Side-chain edits in a nanobody against a bacterial glutaredoxin

The starting design was a 118-residue nanobody that sat with one framework face and its third binding loop, CDR3, against a helix and the adjoining loop of a bacterial glutaredoxin. All structures here were computed, and each outcome reflects a predicted interface score rather than a measured affinity.

Target sequence: MELVFVTREGCGLCEKAERALWALGVPYLRRDVDRDPELFARYTFRVPVLLWGEEVLLEGAFGERELVEVAARLGGGTWTR

Starting nanobody: DVQLVESGGGLVQPGGSLRLSCVASGFSVSDYVMGWVRQAPGKGLEWVSEIDPDGDTNYADSVKGRFAISRDNAKNTLYLQMNRLKPEDTAVYYCARGEFRPGYLFYAGQGTQVTVSS

Co-folded model of the target and the binder:
């Protein structure tokens, strides 16, 4: 099971969230909301969205703090292995 | 009973301007992410612009600096000011309301045609 990061080019909140993913070394698959009709229908007005399977873990404005909090809920570990 | 009714489309020459309007009913435009999507002939839907409840705006790169989204909460109306129009802006423009509830899709109206042609 993989983390999926749904994003859009030119989106400032998306860039901030992706920088936080990089800063914490979070492995993820990047998906462009504008290139997948099902993602567009669901997420075009919600990006950035971080998915775990079908569950939305985080969306909108999030950074390192929110990512650390989610990791704690999911098992108390860090994102890196 | 969510309704979105777009108007203001038409035929305009390259370099011209149009202002699209979207009258909403069944909800307050100030409570949702509101936006515009468009569909060019033979193409899929393209996100154009949005305004969130805090009033922050975002635009597709292809329209930045030319289009301006705004809303009038008293009239429950969303606007898209389109300046320096290009032939590639030709599309049906849909007013849209974002939805944050899990499993729901965004709402859109019936659309208004914008044609940019010599």
């Amino acid at each position: 099971m993989e983390l999926v990061f749904v994003t859009r080019e030119g989106c400032g909140l998306c860039e901030k969230a992706e920088r936080a993913l990089w800063a914490l070394g979070v492995p993820y698959l990047r998906r462009d909301v504008d290139r997948d009709p099902e993602l567009f229908a669901r997420y075009t007005f919600r990006v950035p969205v971080l998915l775990w399977g079908e569950e939305v873990l985080l969306e909108g404005a999030f950074g390192e703090r929110e990512l650390v909090e989610v990791a704690a809920r999911l098992g108390g570990g860090t994102w890196t292995r | 009973d969510v309704q979105l009714v777009e108007s203001g489309g038409g035929l305009v020459q390259p370099g011209g301007s149009l202002r699209l309007s979207c009258v909403a009913s069944g909800f307050s435009v100030s409570d949702y992410v509101m936006g515009w999507v468009r569909q060019a002939p033979g193409k899929g839907l393209e996100w154009v612009s949005e305004i969130d409840p805090d009033g922050d705006t975002n635009y597709a790169d292809s329209v930045k600096g030319r289009f301006a989204i705004s809303r009038d909460n008293a009239k429950n109306t969303l606007y898209l000011q389109m300046n320096r129009l290009k032939p590639e802006d030709t599309a049906v423009y849909y007013c849209a309301r974002g939805e944050f509830r899990p499993g729901y899709l965004f709402y859109a109206g019936q659309g208004t045609q914008v044609t940019v042609s010599s």

Residues are numbered sequentially along each chain, not by an antibody scheme. The target's Phe45 lay among the binder's Val33, Val37, Trp47, Glu50, Ala96 and Phe106, while the target's Phe40 met the binder's Val37, Leu45, Trp47 and Phe106. In CDR3, Phe106 also touched the target's Ala41 and Thr44, Leu105 rested on the target's Ala41 and Arg42, and Phe100 lay against the target's Arg46. In the framework, Trp47 reached the target's Arg8, and Asp61 sat near a like charge, the target's Glu9. Every edit was made in the binder, on the best design at that point, called the current lead.

1. The first candidate changed glycine 35 to serine, on the strand following CDR1, and ranked far worse. Gly35 had only grazed the target's Phe45, yet with serine no reliable complex was predicted. Glycine has no side chain, so its role may have been to leave room beside the target's ring.

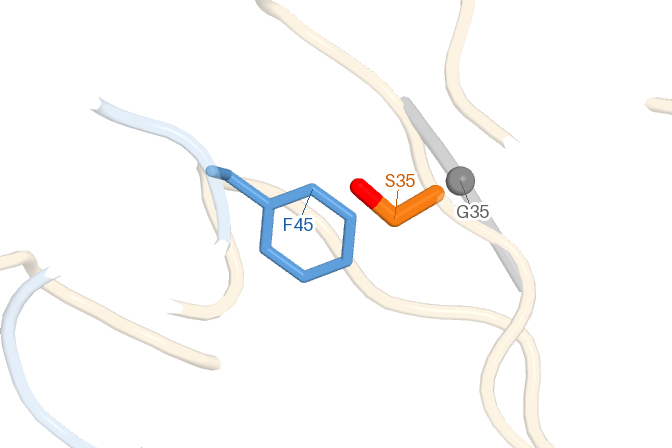
Glycine 35 to serine is laid onto the earlier pose, with the old residue in gray, the new side chain in orange and the target's Phe45 in blue. These views use one predicted model apiece and draw its polar contacts as dashes; only those that persist from model to model count as bonds in the text.

2. Changing phenylalanine 100 to threonine in CDR3 gave a candidate that ranked better and became the current lead. The ring had pressed against the target's Arg46, whereas threonine only brushed that residue and the target's Glu59. A small polar side chain may have suited these charged surroundings, although the contacts alone did not explain the gain.

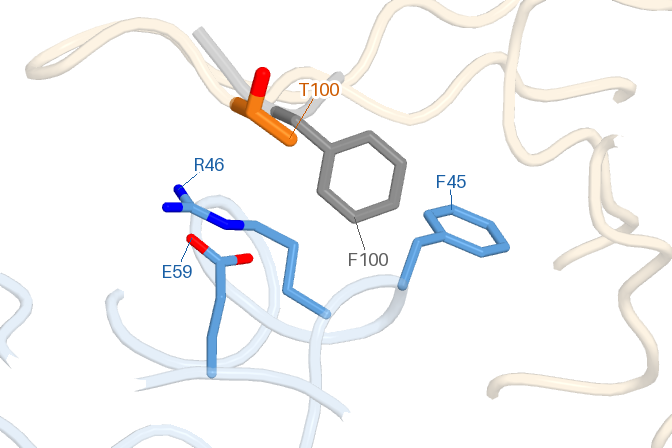
Phenylalanine 100 to threonine is shown with the target's Phe45, Arg46 and Glu59.

3. Valine 33 to leucine in CDR1, combined with glutamate 99 to aspartate in CDR3, was inferior by the score. Leucine still lay against the target's Phe45. Glutamate had lightly touched the target's Arg42 and Arg46, and the shorter aspartate reached only the latter. A backbone hydrogen bond between the current lead's Phe106 and the target's Ala41 also disappeared, suggesting that one or both edits had shifted the loop.

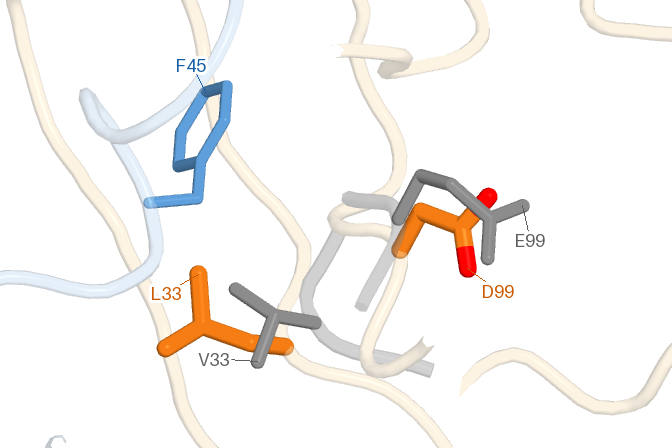
Valine 33 to leucine and glutamate 99 to aspartate are shown with the target's Phe45.

4. With glutamate 50 to arginine at the base of CDR2 and phenylalanine 106 to leucine in CDR3, the nanobody was predicted to bind far more weakly. Both original residues had contacted the target's Phe45, and the candidate could not be placed with confidence. Leucine offered less surface than the ring, while arginine added bulk and reversed a charge. Either could have been responsible.

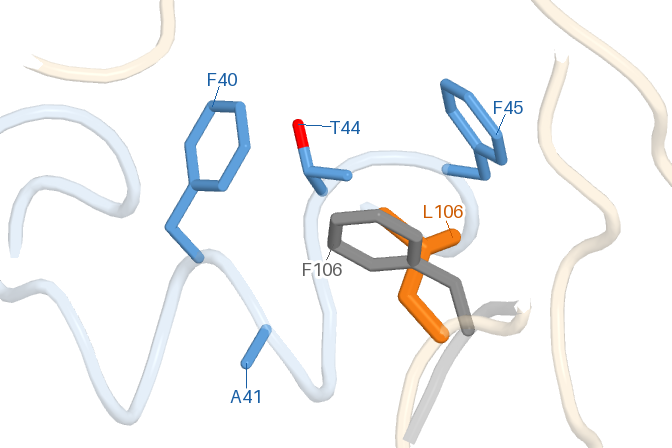
Phenylalanine 106 to leucine is shown with the target's Phe40, Ala41, Thr44 and Phe45.

5. Aspartate 54 to glutamate in CDR2, paired with phenylalanine 106 to alanine, ranked far worse. No dependable binding arrangement emerged. Asp54 had made no consistent contact, whereas alanine removed a ring that had rested on the target's Phe40 and Phe45. That loss was the likelier cause, though the edits were not tested apart.

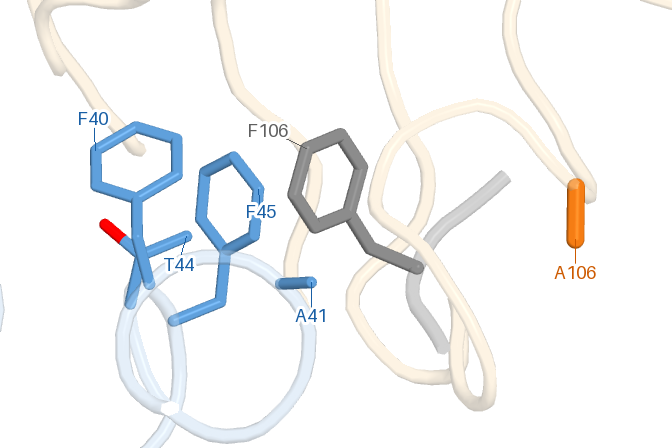
Phenylalanine 106 to alanine is overlaid on the earlier pose beside the target's Phe40, Ala41, Thr44 and Phe45.

6. A candidate carrying glycine 35 to methionine and, early in CDR3, glycine 98 to leucine was far inferior by the score. Both glycines had skimmed the target's Phe45, and their replacement left the binder's position uncertain. Although both new side chains were hydrophobic, they probably crowded the space that the target's ring occupied.

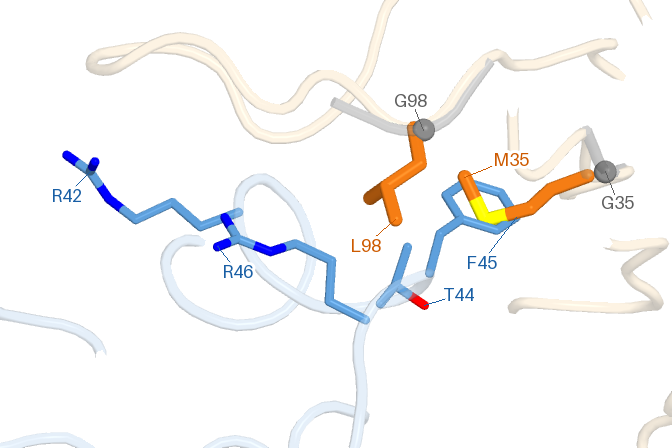
Glycine 35 to methionine and glycine 98 to leucine are overlaid on the earlier pose with the target's Arg42, Thr44, Phe45 and Arg46.

7. Glycine 35 to phenylalanine was combined with phenylalanine 106 to isoleucine, and predicted binding was far weaker. There was no trustworthy complex to inspect. The pair put a ring where glycine had left space near the target's Phe45 and removed one that had fitted against it, so crowding and lost packing were both plausible.

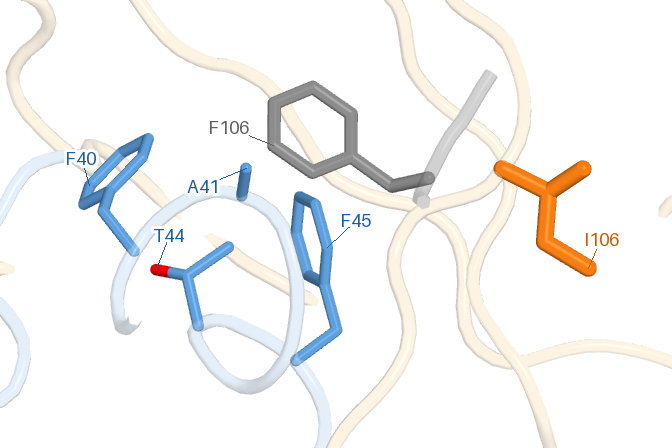
Phenylalanine 106 to isoleucine is laid onto the earlier pose among the target's Phe40, Ala41, Thr44 and Phe45.

8. Together, glycine 35 to histidine and glutamate 50 to isoleucine ranked far worse. Both positions had bordered the target's Phe45, and the prediction no longer settled on a convincing pose. Since even serine had been poorly tolerated at position 35, histidine was a reasonable suspect, but the effect of isoleucine remained unknown.

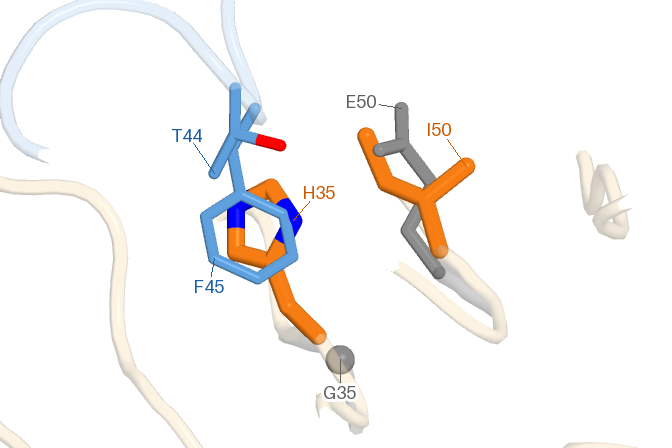
Glycine 35 to histidine and glutamate 50 to isoleucine are overlaid on the earlier pose near the target's Thr44 and Phe45.

9. The single edit of phenylalanine 106 to glutamine was far inferior by the score. Phenylalanine had covered the target's Phe40, Ala41, Thr44 and Phe45, whereas glutamine yielded no reliable placement. Here the loss could be assigned to position 106 itself. A flexible polar amide was presumably a poor substitute for a flat ring on this largely nonpolar patch.

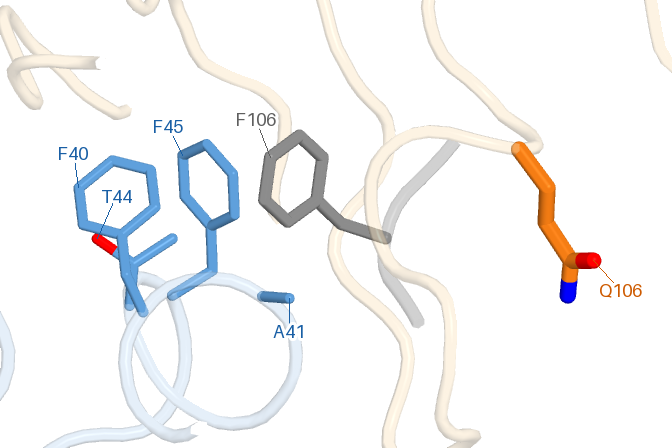
Phenylalanine 106 to glutamine is laid onto the earlier pose with the target's Phe40, Ala41, Thr44 and Phe45.

10. With arginine 101 to glutamate and tyrosine 104 to alanine, both in CDR3, the candidate was predicted to bind far more tightly and became the current lead. Neither old residue had held a steady contact. Now the backbones of the binder's Glu101 and Thr100 formed hydrogen bonds to the target's Arg46, and Ala104 lightly touched the target's Ala41, Arg42 and Arg46. Reversing the charge may have eased the approach to these arginines, and removing the tyrosine ring may have let the loop settle closer. The two contributions could not be separated.

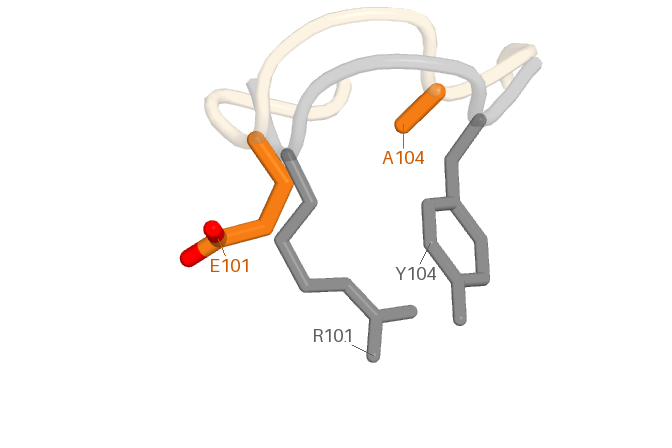
Arginine 101 to glutamate and tyrosine 104 to alanine are shown, with no target residue near enough to be drawn.

11. Changing threonine 100 to isoleucine ranked worse. The backbone at this position kept its hydrogen bond to the target's Arg46, and the binder's Gly103 gained one to the target's Arg42, so the contacts did not account for the decline. Threonine had now outranked both phenylalanine and isoleucine, which suggested a preference for a small polar residue.

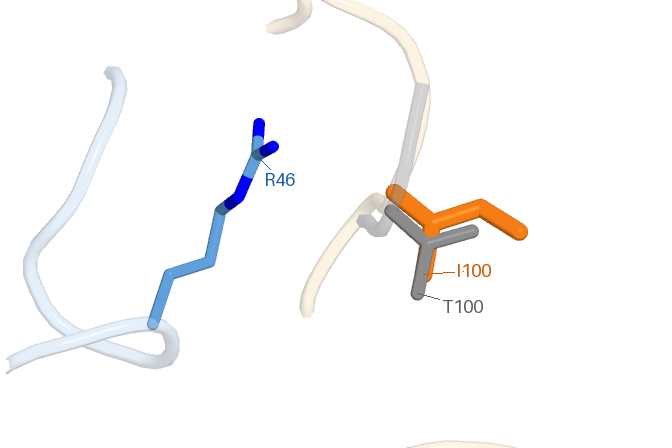
Threonine 100 to isoleucine is shown beside the target's Arg46.

12. Phenylalanine 106 to tryptophan led to far weaker predicted binding. The larger ring covered the same target residues and hydrogen-bonded to the backbone of the target's Phe40 and Ala41. However, the backbones of the binder's Thr100 and Glu101 lost their bonds to the target's Arg46. Accommodating tryptophan had probably displaced the rest of CDR3, at a cost greater than any local gain.

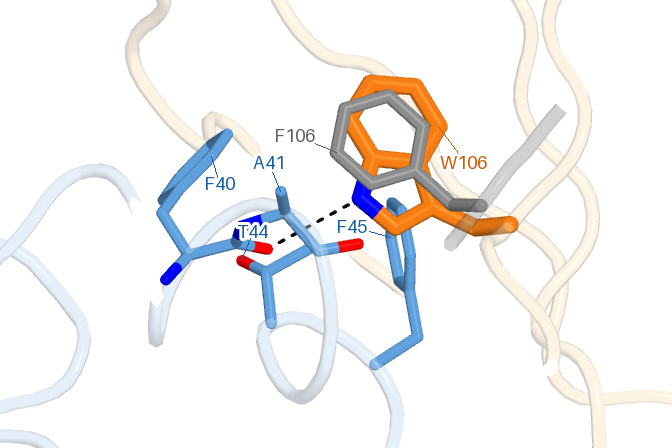
Phenylalanine 106 to tryptophan is shown among the target's Phe40, Ala41, Thr44 and Phe45.

13. The pairing of glutamate 50 to proline with leucine 105 to phenylalanine ranked far worse. Glu50 had rested on the target's Phe45 and Leu105 on its Ala41 and Arg42, but the new complex was too uncertain to assign contacts. Proline, which lacks a backbone amide hydrogen, may have disturbed the binder's strand, or the rigid phenyl ring may have fitted poorly against the target's helix.

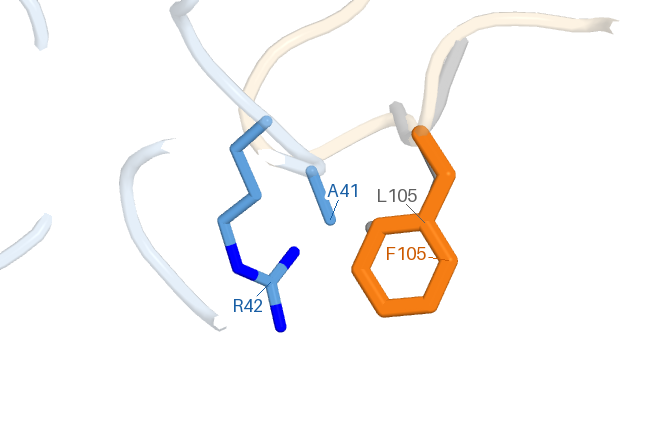
Leucine 105 to phenylalanine is shown with the target's Ala41 and Arg42.

14. Glutamate 99 to glutamine with leucine 105 to isoleucine ranked about level with the current lead, and neither edit was kept. Isoleucine preserved the packing against the target's Ala41 and Arg42. The backbone hydrogen bonds that the current lead's Glu99 and Glu101 had made to the target's Arg46 were lost, and Gln99 only grazed it. Those bonds were apparently dispensable here, or their loss was offset.

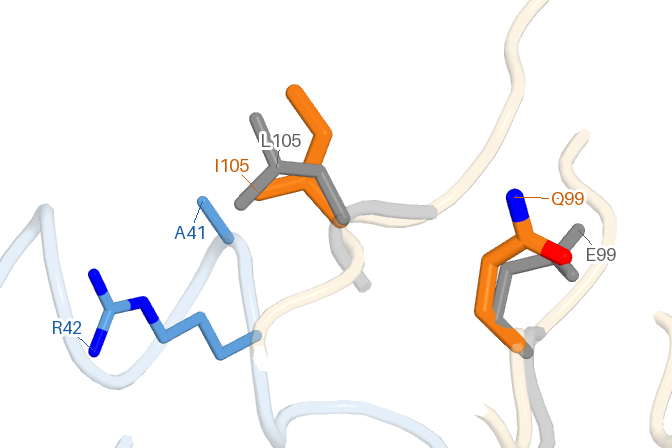
Glutamate 99 to glutamine and leucine 105 to isoleucine are shown with the target's Ala41 and Arg42.

15. A candidate with glutamate 50 to glutamine and leucine 105 to methionine was superior by the score and became the current lead. Gln50 still met the target's Phe45, Met105 still lay on the target's Ala41 and Arg42, and the backbone of the binder's Gly103 gained a hydrogen bond to that arginine. A neutral amide may have been easier to bury beside a ring than a carboxylate, and flexible methionine may have followed the helix more closely. Neither edit was tested alone.

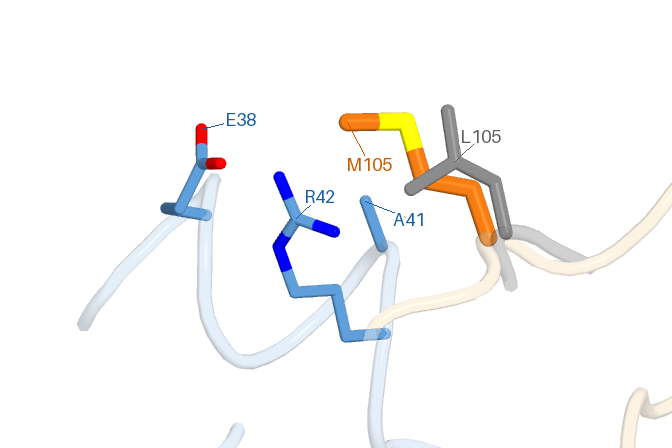
Leucine 105 to methionine is shown with the target's Glu38, Ala41 and Arg42.

16. Valine 33 to alanine, made with glycine 103 to tyrosine in CDR3, ranked worse. Tyrosine kept the backbone bond to the target's Arg42 and added contact with its Glu54, while the binder's Gln50 gained a hydrogen bond to the backbone of the target's Phe45. Alanine, however, scarcely reached that phenylalanine, and the binder's Met105 came away from the target's Arg42. The lost packing may have outweighed the additions.

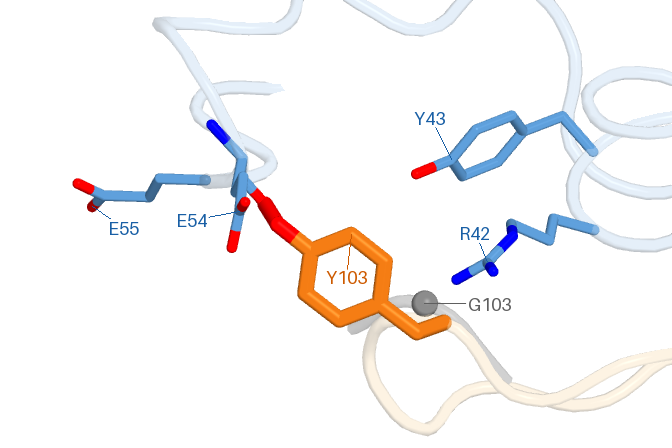
Glycine 103 to tyrosine is shown with the target's Arg42, Tyr43, Glu54 and Glu55.

The best design overall was candidate 15, which ranked far better than the start and had a confidently predicted interface. It carried glutamate 50 to glutamine, phenylalanine 100 to threonine, arginine 101 to glutamate, tyrosine 104 to alanine and leucine 105 to methionine.

Final nanobody: DVQLVESGGGLVQPGGSLRLSCVASGFSVSDYVMGWVRQAPGKGLEWVSQIDPDGDTNYADSVKGRFAISRDNAKNTLYLQMNRLKPEDTAVYYCARGETEPGAMFYAGQGTQVTVSS

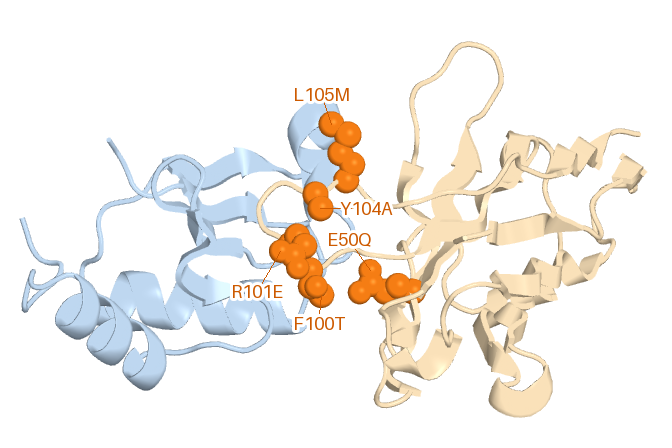
The whole final complex is shown with the target in pale blue, the binder in pale orange and the side chains that differ from the start as orange spheres.

The predictions favored a binder that enclosed the target's Phe40 and Phe45 in a close-fitting, mostly nonpolar surface, built here from the binder's Val33, Val37, Leu45, Trp47, Gln50, Ala96 and Phe106. They most clearly preferred phenylalanine at binder position 106 and glycine at 35. Every candidate that altered either ranked far worse, including those with a single edit. The support for keeping the binder's Val33 and Gly98 came only from paired edits.

Beside that core, the predictions favored a CDR3 whose backbone could hydrogen-bond to the target's Ala41, Arg42 and Arg46, with small, polar threonine at binder position 100. Acidic Glu101 with small Ala104 was preferred as a pair, as was neutral Gln50 with flexible Met105. They argued against crowding the target's Phe45, placing a large hydrophobic residue at binder position 100, or adding local contacts at the expense of the surrounding fit.